The starting design was a nanobody that sat against coenzyme PQQ synthesis protein D (PqqD) from Desulfobacterales, mainly through its CDR2 region.

Target: MSNSIIKQEINDELMLYQTGREMVHVLNPTARLIYDLYQQGYNTDQITDSMEQTFDIQCTQDLKNDISECIAQLKENQVIL

Starting design: QVQLVESGGGLVQAGGSLRLSCAASGSTESIKQTGWYRQAPGKQRELVAAINKLMITSYADSVKGRFTLSRDNAKNTVYLQMNSLKPEDTAVYYCNVKTKKEYWGQGTQVTVSS

A model of the two together, with the target as the first chain:
């Protein structure tokens, strides 16, 4: 299929190469966690909880909104389904 | 409303560097993504680099490793550092900001000579 993604970890960042679209996405640790958990089938609430625990941050509605927008942008860019 | 101020374009020899700036003002808390597109004569406008609120940075494969996008949140400004410039990088570069609406700068010419 045409949507292959090549993953490469460099330091703490994840690089996603979209070979069919000639694009590269660089995900910092927080964006990387969102990507990984979404690919495992986690919903937004579960992803938010994991981010709070992993990065010792406070769960807010603003954070949930930012996560939802991040997922929407990844879908728009065809990085995820 | 969002207003965009672009700067930093110009003429440079191959192998040289330029730094583009795009400062946003107005309703900047609504910005979901800021980035740069470019358009060479006779070609379609293409995404060069963009960064979102959660720090996903996307690059065209042709510029990865040579161009770096960074953001200064205090100034609501993104910078595109362009190194190792090639003649094929010659284009008009447009700042793009996405909120519920999409905003474009007027464009700045970048010309890379041999």
């Amino acid at each position: 299929m045409s949507n292959s993604i090549i993953k490469q970890e460099i330091n703490d960042e994840l690089m996603l190469y979209q070979t069919g679209r000639e694009m590269v996405h660089v995900l910092n640790p927080t964006a990387r966690l969102i990507y990984d958990l979404y690919q495992q089938g986690y919903n937004t609430d579960q992803i938010t909880d994991s981010m709070e625990q992993t990065f010792d941050i406070q769960c807010t509605q603003d954070l949930k909104n930012d996560i939802s927008e991040c997922i929407a942008q990844l879908k728009e860019n065809q990085v995820i389904l | 409303q969002v207003q965009l101020v672009e700067s930093g374009g110009g003429l440079v020899q191959a192998g040289g560097s330029l730094r583009l700036s795009c400062a946003a003002s107005g309703s900047t808390e609504s910005i979901k993504q800021t980035g740069w597109y470019r358009q060479a004569p006779g070609k379609q406008r293409e995404l060069v680099a963009a960064i979102n609120k959660l720090m996903i940075t996307s690059y065209a494969d042709s510029v990865k490793g040579r161009f770096t996008l960074s953001r200064d949140n205090a100034k609501n400004t993104v910078y595109l550092q362009m190194n190792s410039l090639k003649p094929e990088d010659t284009a008009v570069y447009y700042c793009n900001v996405k909120t519920k609406k999409e905003y474009w700068g007027q464009g700045t010419q970048v010309t890379v000579s041999s």

Residues are numbered sequentially along each chain, not by an antibody scheme. Binder Thr57, Tyr59 and Asp61 ran beside a target strand, forming backbone hydrogen bonds with its Val26, Val24 and Glu22. Binder Leu54 and Ile56 lay against the neighbouring helices, where Lys53 made a salt bridge with target Asp66. Structures and effects alike were computed rather than measured, each effect by comparing how a prediction model rated the interfaces.

## Round 1: I56F, S58N, Y59F

The predicted effect of I56F, S58N and Y59F in CDR2 was negative. Ile56 had nestled among target Leu27, Ala31, Cys70 and Leu74, Ser58 had hydrogen-bonded to target His25, and Tyr59 had rested on target Val26. The variant could not be placed reliably, leaving the cause open.

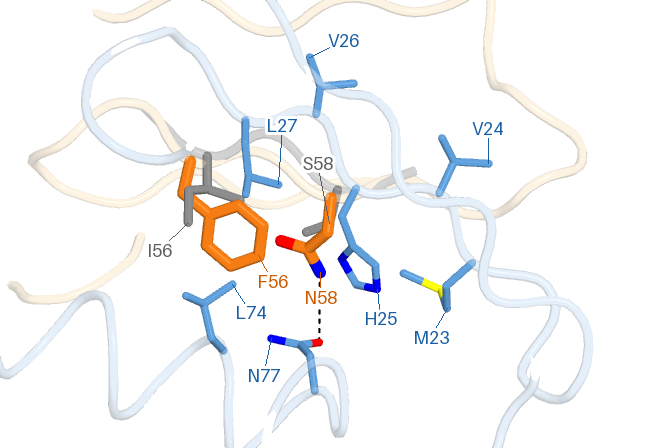
I56F and S58N near target His25, Leu27 and Leu74, with old side chains gray, new ones orange and target residues blue. The close-ups each come from a single predicted structure, whose polar contacts are dashed; the text counts only contacts that most of the models share.

## Round 2: S30D

S30D, in CDR1, had a neutral predicted effect. Neither serine nor aspartate touched the target consistently, so the added charge apparently had no partner.

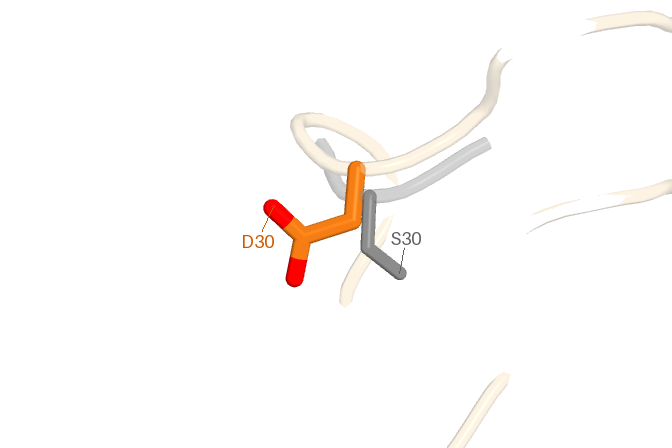
S30D, with no target residue close enough to draw.

## Round 3: N52K, I56L, Y59N

Together, N52K, I56L and Y59N had a strongly negative predicted effect. They replaced the asparagine that bonded to target Gln73 and both side chains that covered target Val26 and Leu27. No dependable pose emerged to show which change mattered.

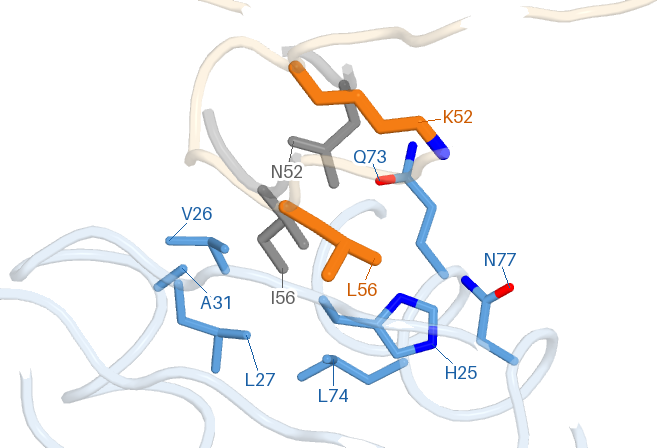
I56L and N52K near target Leu27, Gln73 and Leu74.

## Round 4: I56W, T57L, Y59T

For I56W, T57L and Y59T, the predicted effect was also strongly negative, and the binder's placement was uncertain. Tryptophan may have crowded the site beside target Leu27, or threonine left target Val26 uncovered, but neither was tested alone.

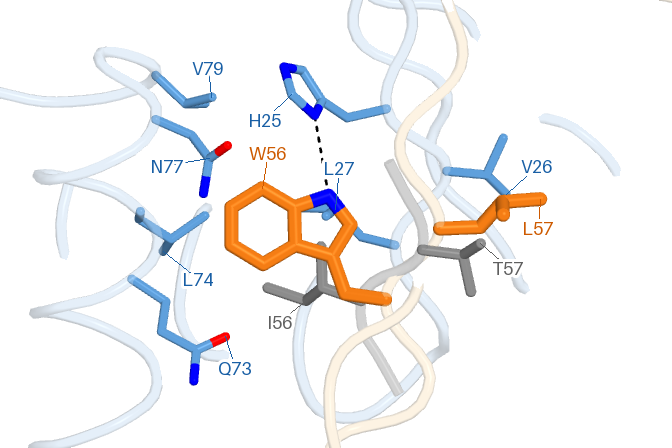
I56W and T57L near target Val26, Leu27 and Leu74.

## Round 5: N52D, L54Y, I56L

N52D, L54Y and I56L gave a negative predicted effect. Leu54 had lain against target Asp66, Ile67 and Cys70, and the set brought a polar ring and a negative charge toward that helix. Without a trustworthy pose, the loss went unexplained.

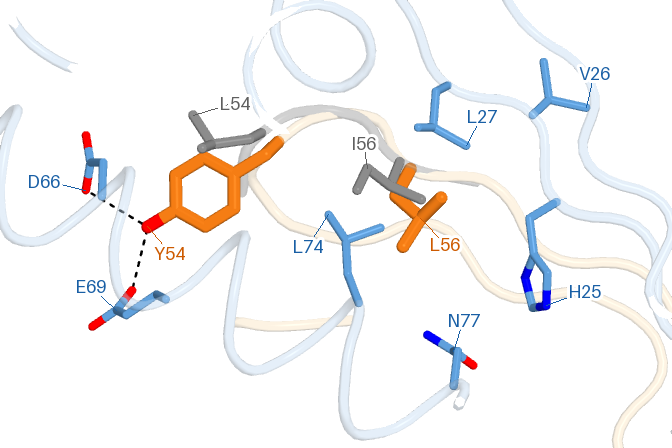
L54Y and I56L near target Leu27, Asp66 and Leu74.

## Round 6: Y59V

Y59V alone had a strongly negative predicted effect, and the binder no longer docked convincingly. Valine could in principle keep the backbone bond to target Val24, which suggested that the tyrosine side chain against target Val26 mattered in its own right.

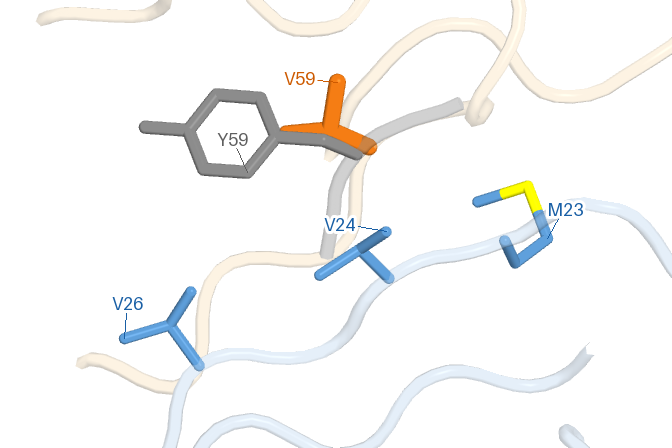
Y59V near target Val24 and Val26.

## Round 7: M55G

The predicted effect of M55G, in CDR2, was strongly positive. Methionine had only grazed target Val26 and Asn28, whereas glycine formed a backbone hydrogen bond with Asn28. Its flexibility probably let the loop settle into that bond. This variant became the best design so far.

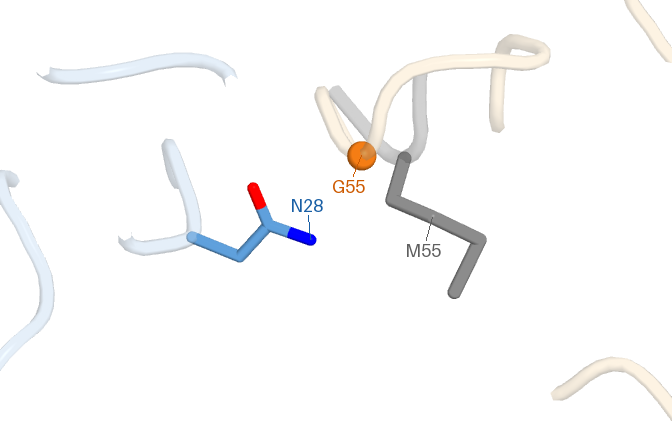
M55G beside target Asn28.

## Round 8: G55P

With G55P, the predicted effect was strongly negative. The backbone bond to target Asn28 disappeared, and binder Lys53 and Leu54 lost their packing against target Asp66. Proline has a rigid ring and no amide hydrogen, either of which could have upset this turn.

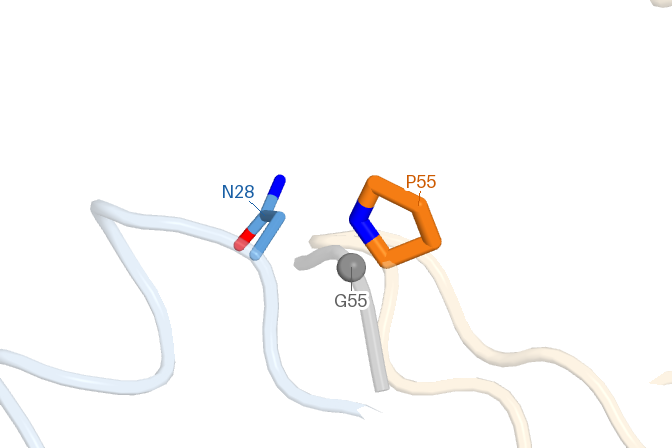
G55P beside target Asn28.

## Round 9: Y59F

Y59F had a negative predicted effect. Phenylalanine kept the backbone bond to target Val24 but lost the contact with target Val26, while binder Lys64 gained one with target Met15. The tyrosine hydroxyl may have helped seat the ring.

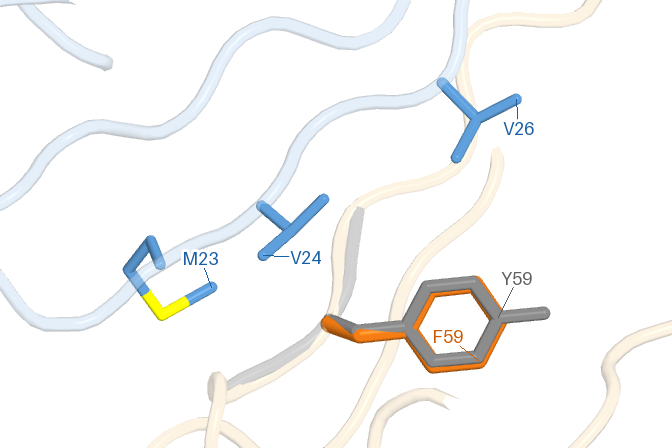
Y59F near target Val24 and Val26.

## Round 10: K32R

For K32R, in CDR1, the predicted effect was negligible. Lysine had both leaned on target Glu69 and formed a salt bridge with it. Arginine kept only the packing, so that bridge seemed dispensable.

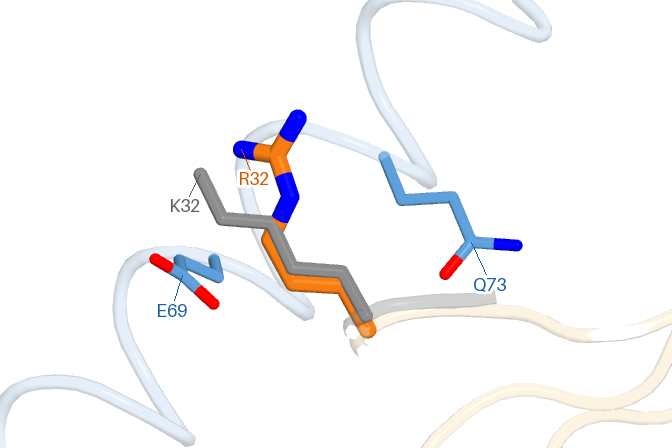
K32R near target Glu69 and Gln73.

## Round 11: I56G

I56G produced a strongly negative predicted effect. Glycine gave up isoleucine's snug fit among target Leu27, Ala31, Cys70 and Leu74, presumably leaving a hydrophobic hollow empty. New contacts from binder Lys32 to target Gln73 and binder Leu54 to target Thr30 did not compensate.

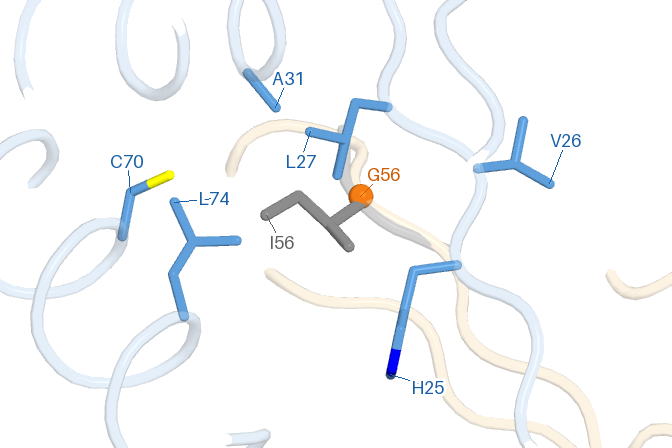
I56G among target Leu27, Ala31, Cys70 and Leu74.

## Round 12: G55Y

The predicted effect of G55Y was negative. Like the original methionine, tyrosine merely brushed target Val26 and Asn28. The backbone bond to Asn28 was lost, as was binder Lys53's packing on target Asp66, so the added bulk apparently bought nothing.

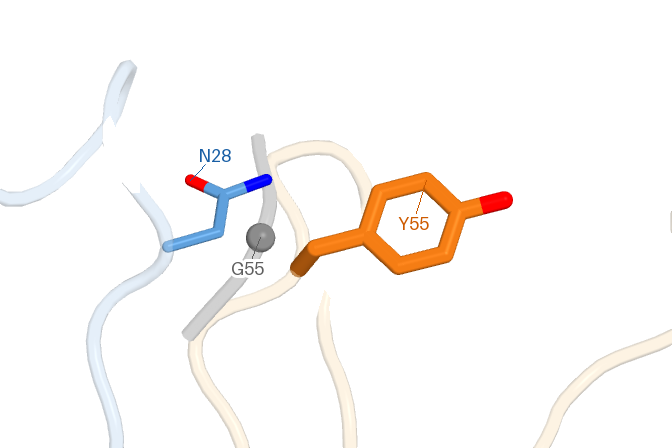
G55Y beside target Asn28.

## Round 13: N52Y

N52Y had a positive predicted effect and was carried forward. A hydrogen bond to target Gln73 gave way to ring packing on the same residue. Binder Leu54 also gained contacts with target Thr30 and Ile34 and a backbone bond with target Ala31, suggesting a better-seated loop.

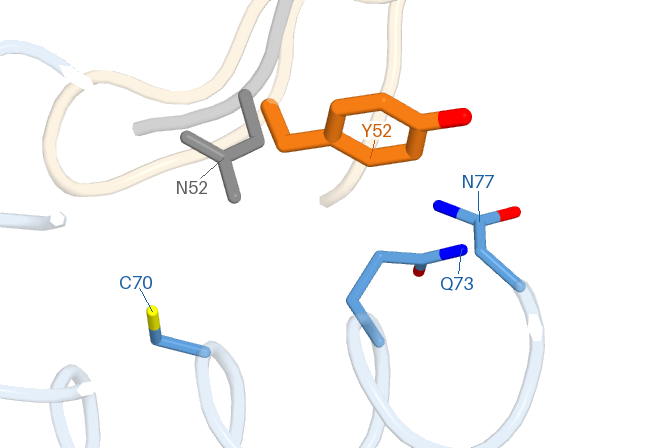
N52Y near target Cys70, Gln73 and Asn77.

## Round 14: L54F, G55D, T57L

Combining L54F, G55D and T57L gave a positive predicted effect, and all three were kept. Phe54 reached beyond leucine's contacts to target Met51 and Leu63, a hydrophobic setting suited to its ring. It traded the bond with target Ala31 for one with target Asn28, while Asp55 lost glycine's bond to Asn28. Leu57 preserved the backbone pairing with target Val26, and binder Ile56 left target Cys70. This round could not apportion the credit.

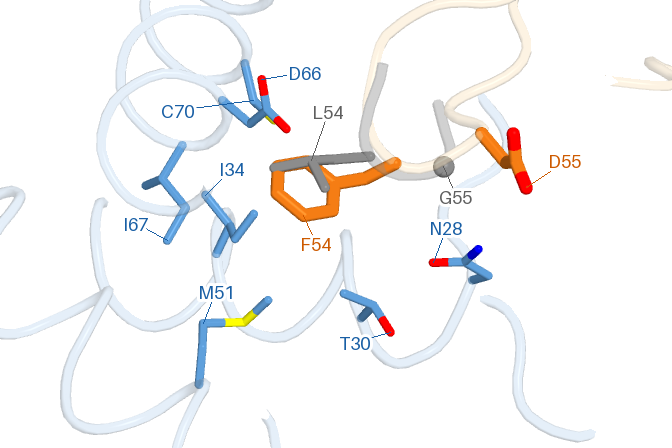
L54F and G55D near target Asn28, Ile34, Met51 and Ile67.

## Round 15: D55G

Reverting with D55G had a strongly negative predicted effect. Glycine regained its bond to target Asn28, but binder Phe54 lost its own. Binder Lys53 gained a salt bridge to target Glu69 as Lys32 lost its packing there. Aspartate hardly touched the target, so it may have helped by shaping the loop around Phe54.

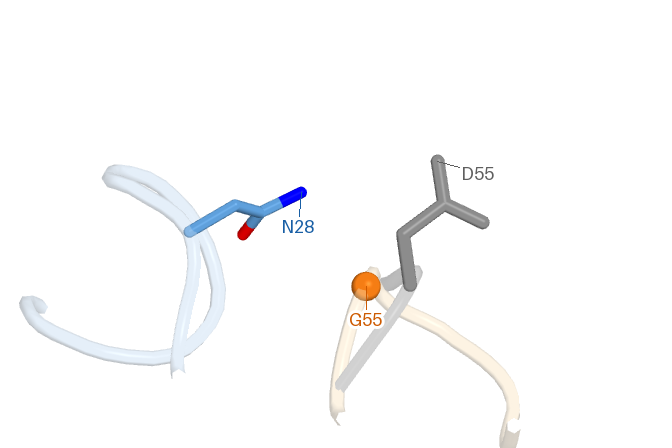
D55G beside target Asn28.

## Round 16: Q33K, I56R, S58A

The predicted effect of Q33K, I56R and S58A was positive, making this the best design so far. Arg56 lost target Ala31 but kept Leu27 and Leu74 and hydrogen-bonded to His25 and Asn77, as suits a long hydrocarbon stem with a polar tip. Ala58 gave up serine's bond to His25, and Lys33, like glutamine, only skimmed target Gln73. Binder Lys32 and Lys98 gained salt bridges with target Glu69 and Glu76, while Phe54 left target Thr30. No edit was isolated.

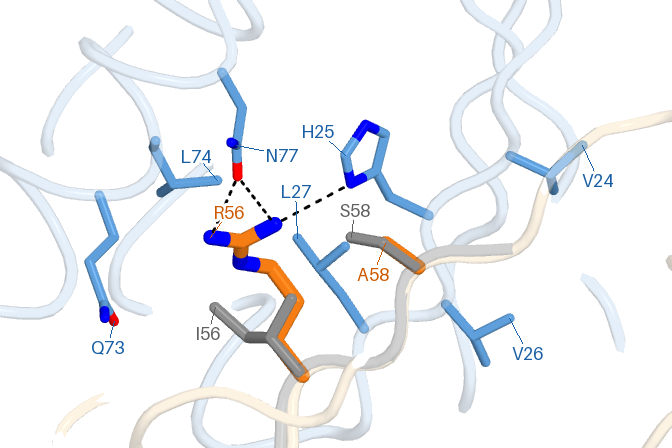
I56R and S58A near target His25, Leu27, Leu74 and Asn77.

## Round 17: A58P

A58P had a strongly negative predicted effect and yielded no reliable pose. Alanine had only lightly touched target Met23, Val24 and His25, but it lay between the strand-pairing Leu57 and Tyr59. Proline probably distorted that stretch of backbone.

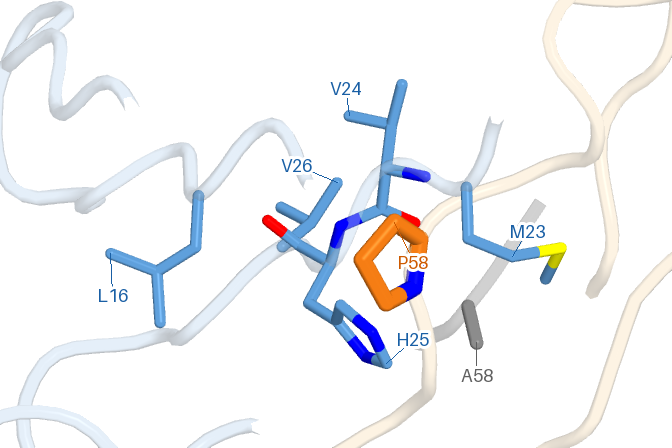
A58P, laid onto the earlier design's pose, near target Val24, His25 and Val26.

## Round 18: Y52S, F54Y, D55R

For Y52S, F54Y and D55R, the predicted effect was strongly negative. The set removed the ring on target Gln73, added a hydroxyl to the ring among target Ile34, Met51 and Leu63, and reversed the charge at binder position 55. Any could have hurt, and the pose was too uncertain to tell.

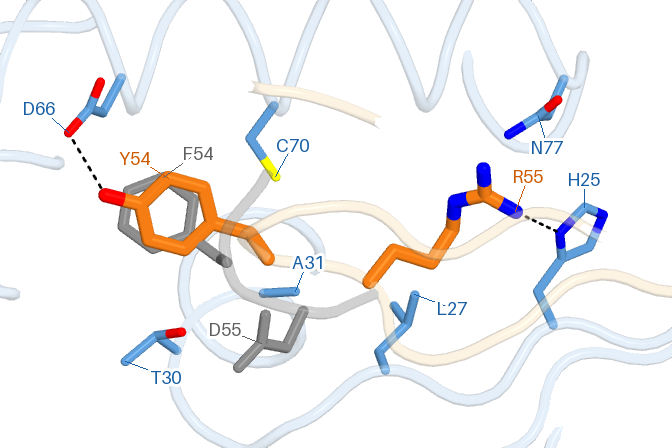
F54Y and D55R near target Thr30, Ala31, Asp66 and Cys70.

## Round 19: L57G, A58Y, K98R

L57G, A58Y and K98R had a strongly negative predicted effect. Glycine may have loosened the pairing with target Val26, tyrosine may have crowded target His25, and arginine altered the CDR3 partner of target Glu76. With no credible placement, these remained conjectures.

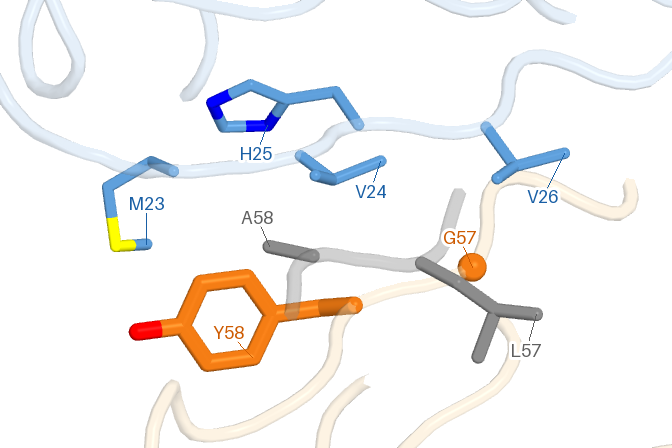
A58Y and L57G near target Val24, His25 and Val26.

## The resulting design

The overall best came from round 16 and carried Q33K, N52Y, L54F, M55D, I56R, T57L and S58A. Its interface was modelled with confidence, and its predicted effect relative to the start was strongly positive.

Final design: QVQLVESGGGLVQAGGSLRLSCAASGSTESIKKTGWYRQAPGKQRELVAAIYKFDRLAYADSVKGRFTLSRDNAKNTVYLQMNSLKPEDTAVYYCNVKTKKEYWGQGTQVTVSS

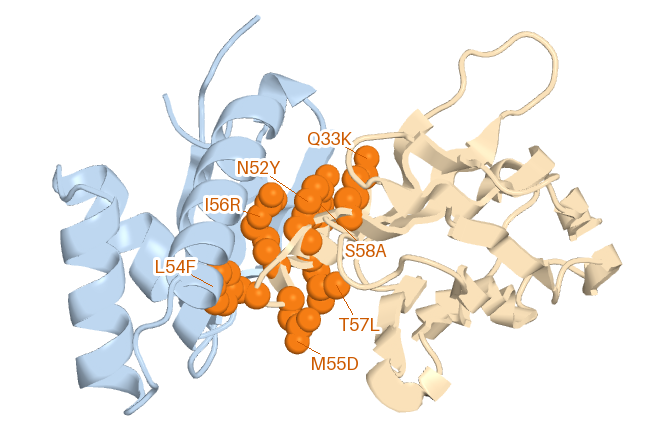
The final complex, with the target pale blue, the binder pale orange and side chains that differ from the start as orange spheres.

The predictions favored a binder whose positions 57, 59 and 61 paired with the target strand, with tyrosine at 59 covering target Val26. They preferred tyrosine at 52 against target Gln73. The best combinations placed phenylalanine at 54 in the hydrophobic patch between the helices, and arginine at 56 across target Leu27 and Leu74, with lysines at 32, 53 and 98 facing the target's acidic residues. Position 55 depended on its neighbours: glycine served with Leu54 and Thr57, aspartate with Phe54 and Leu57. The predictions disfavored proline at 55 or 58, methionine or tyrosine at 55, loss of the side chain at 56, and valine or even phenylalanine at 59.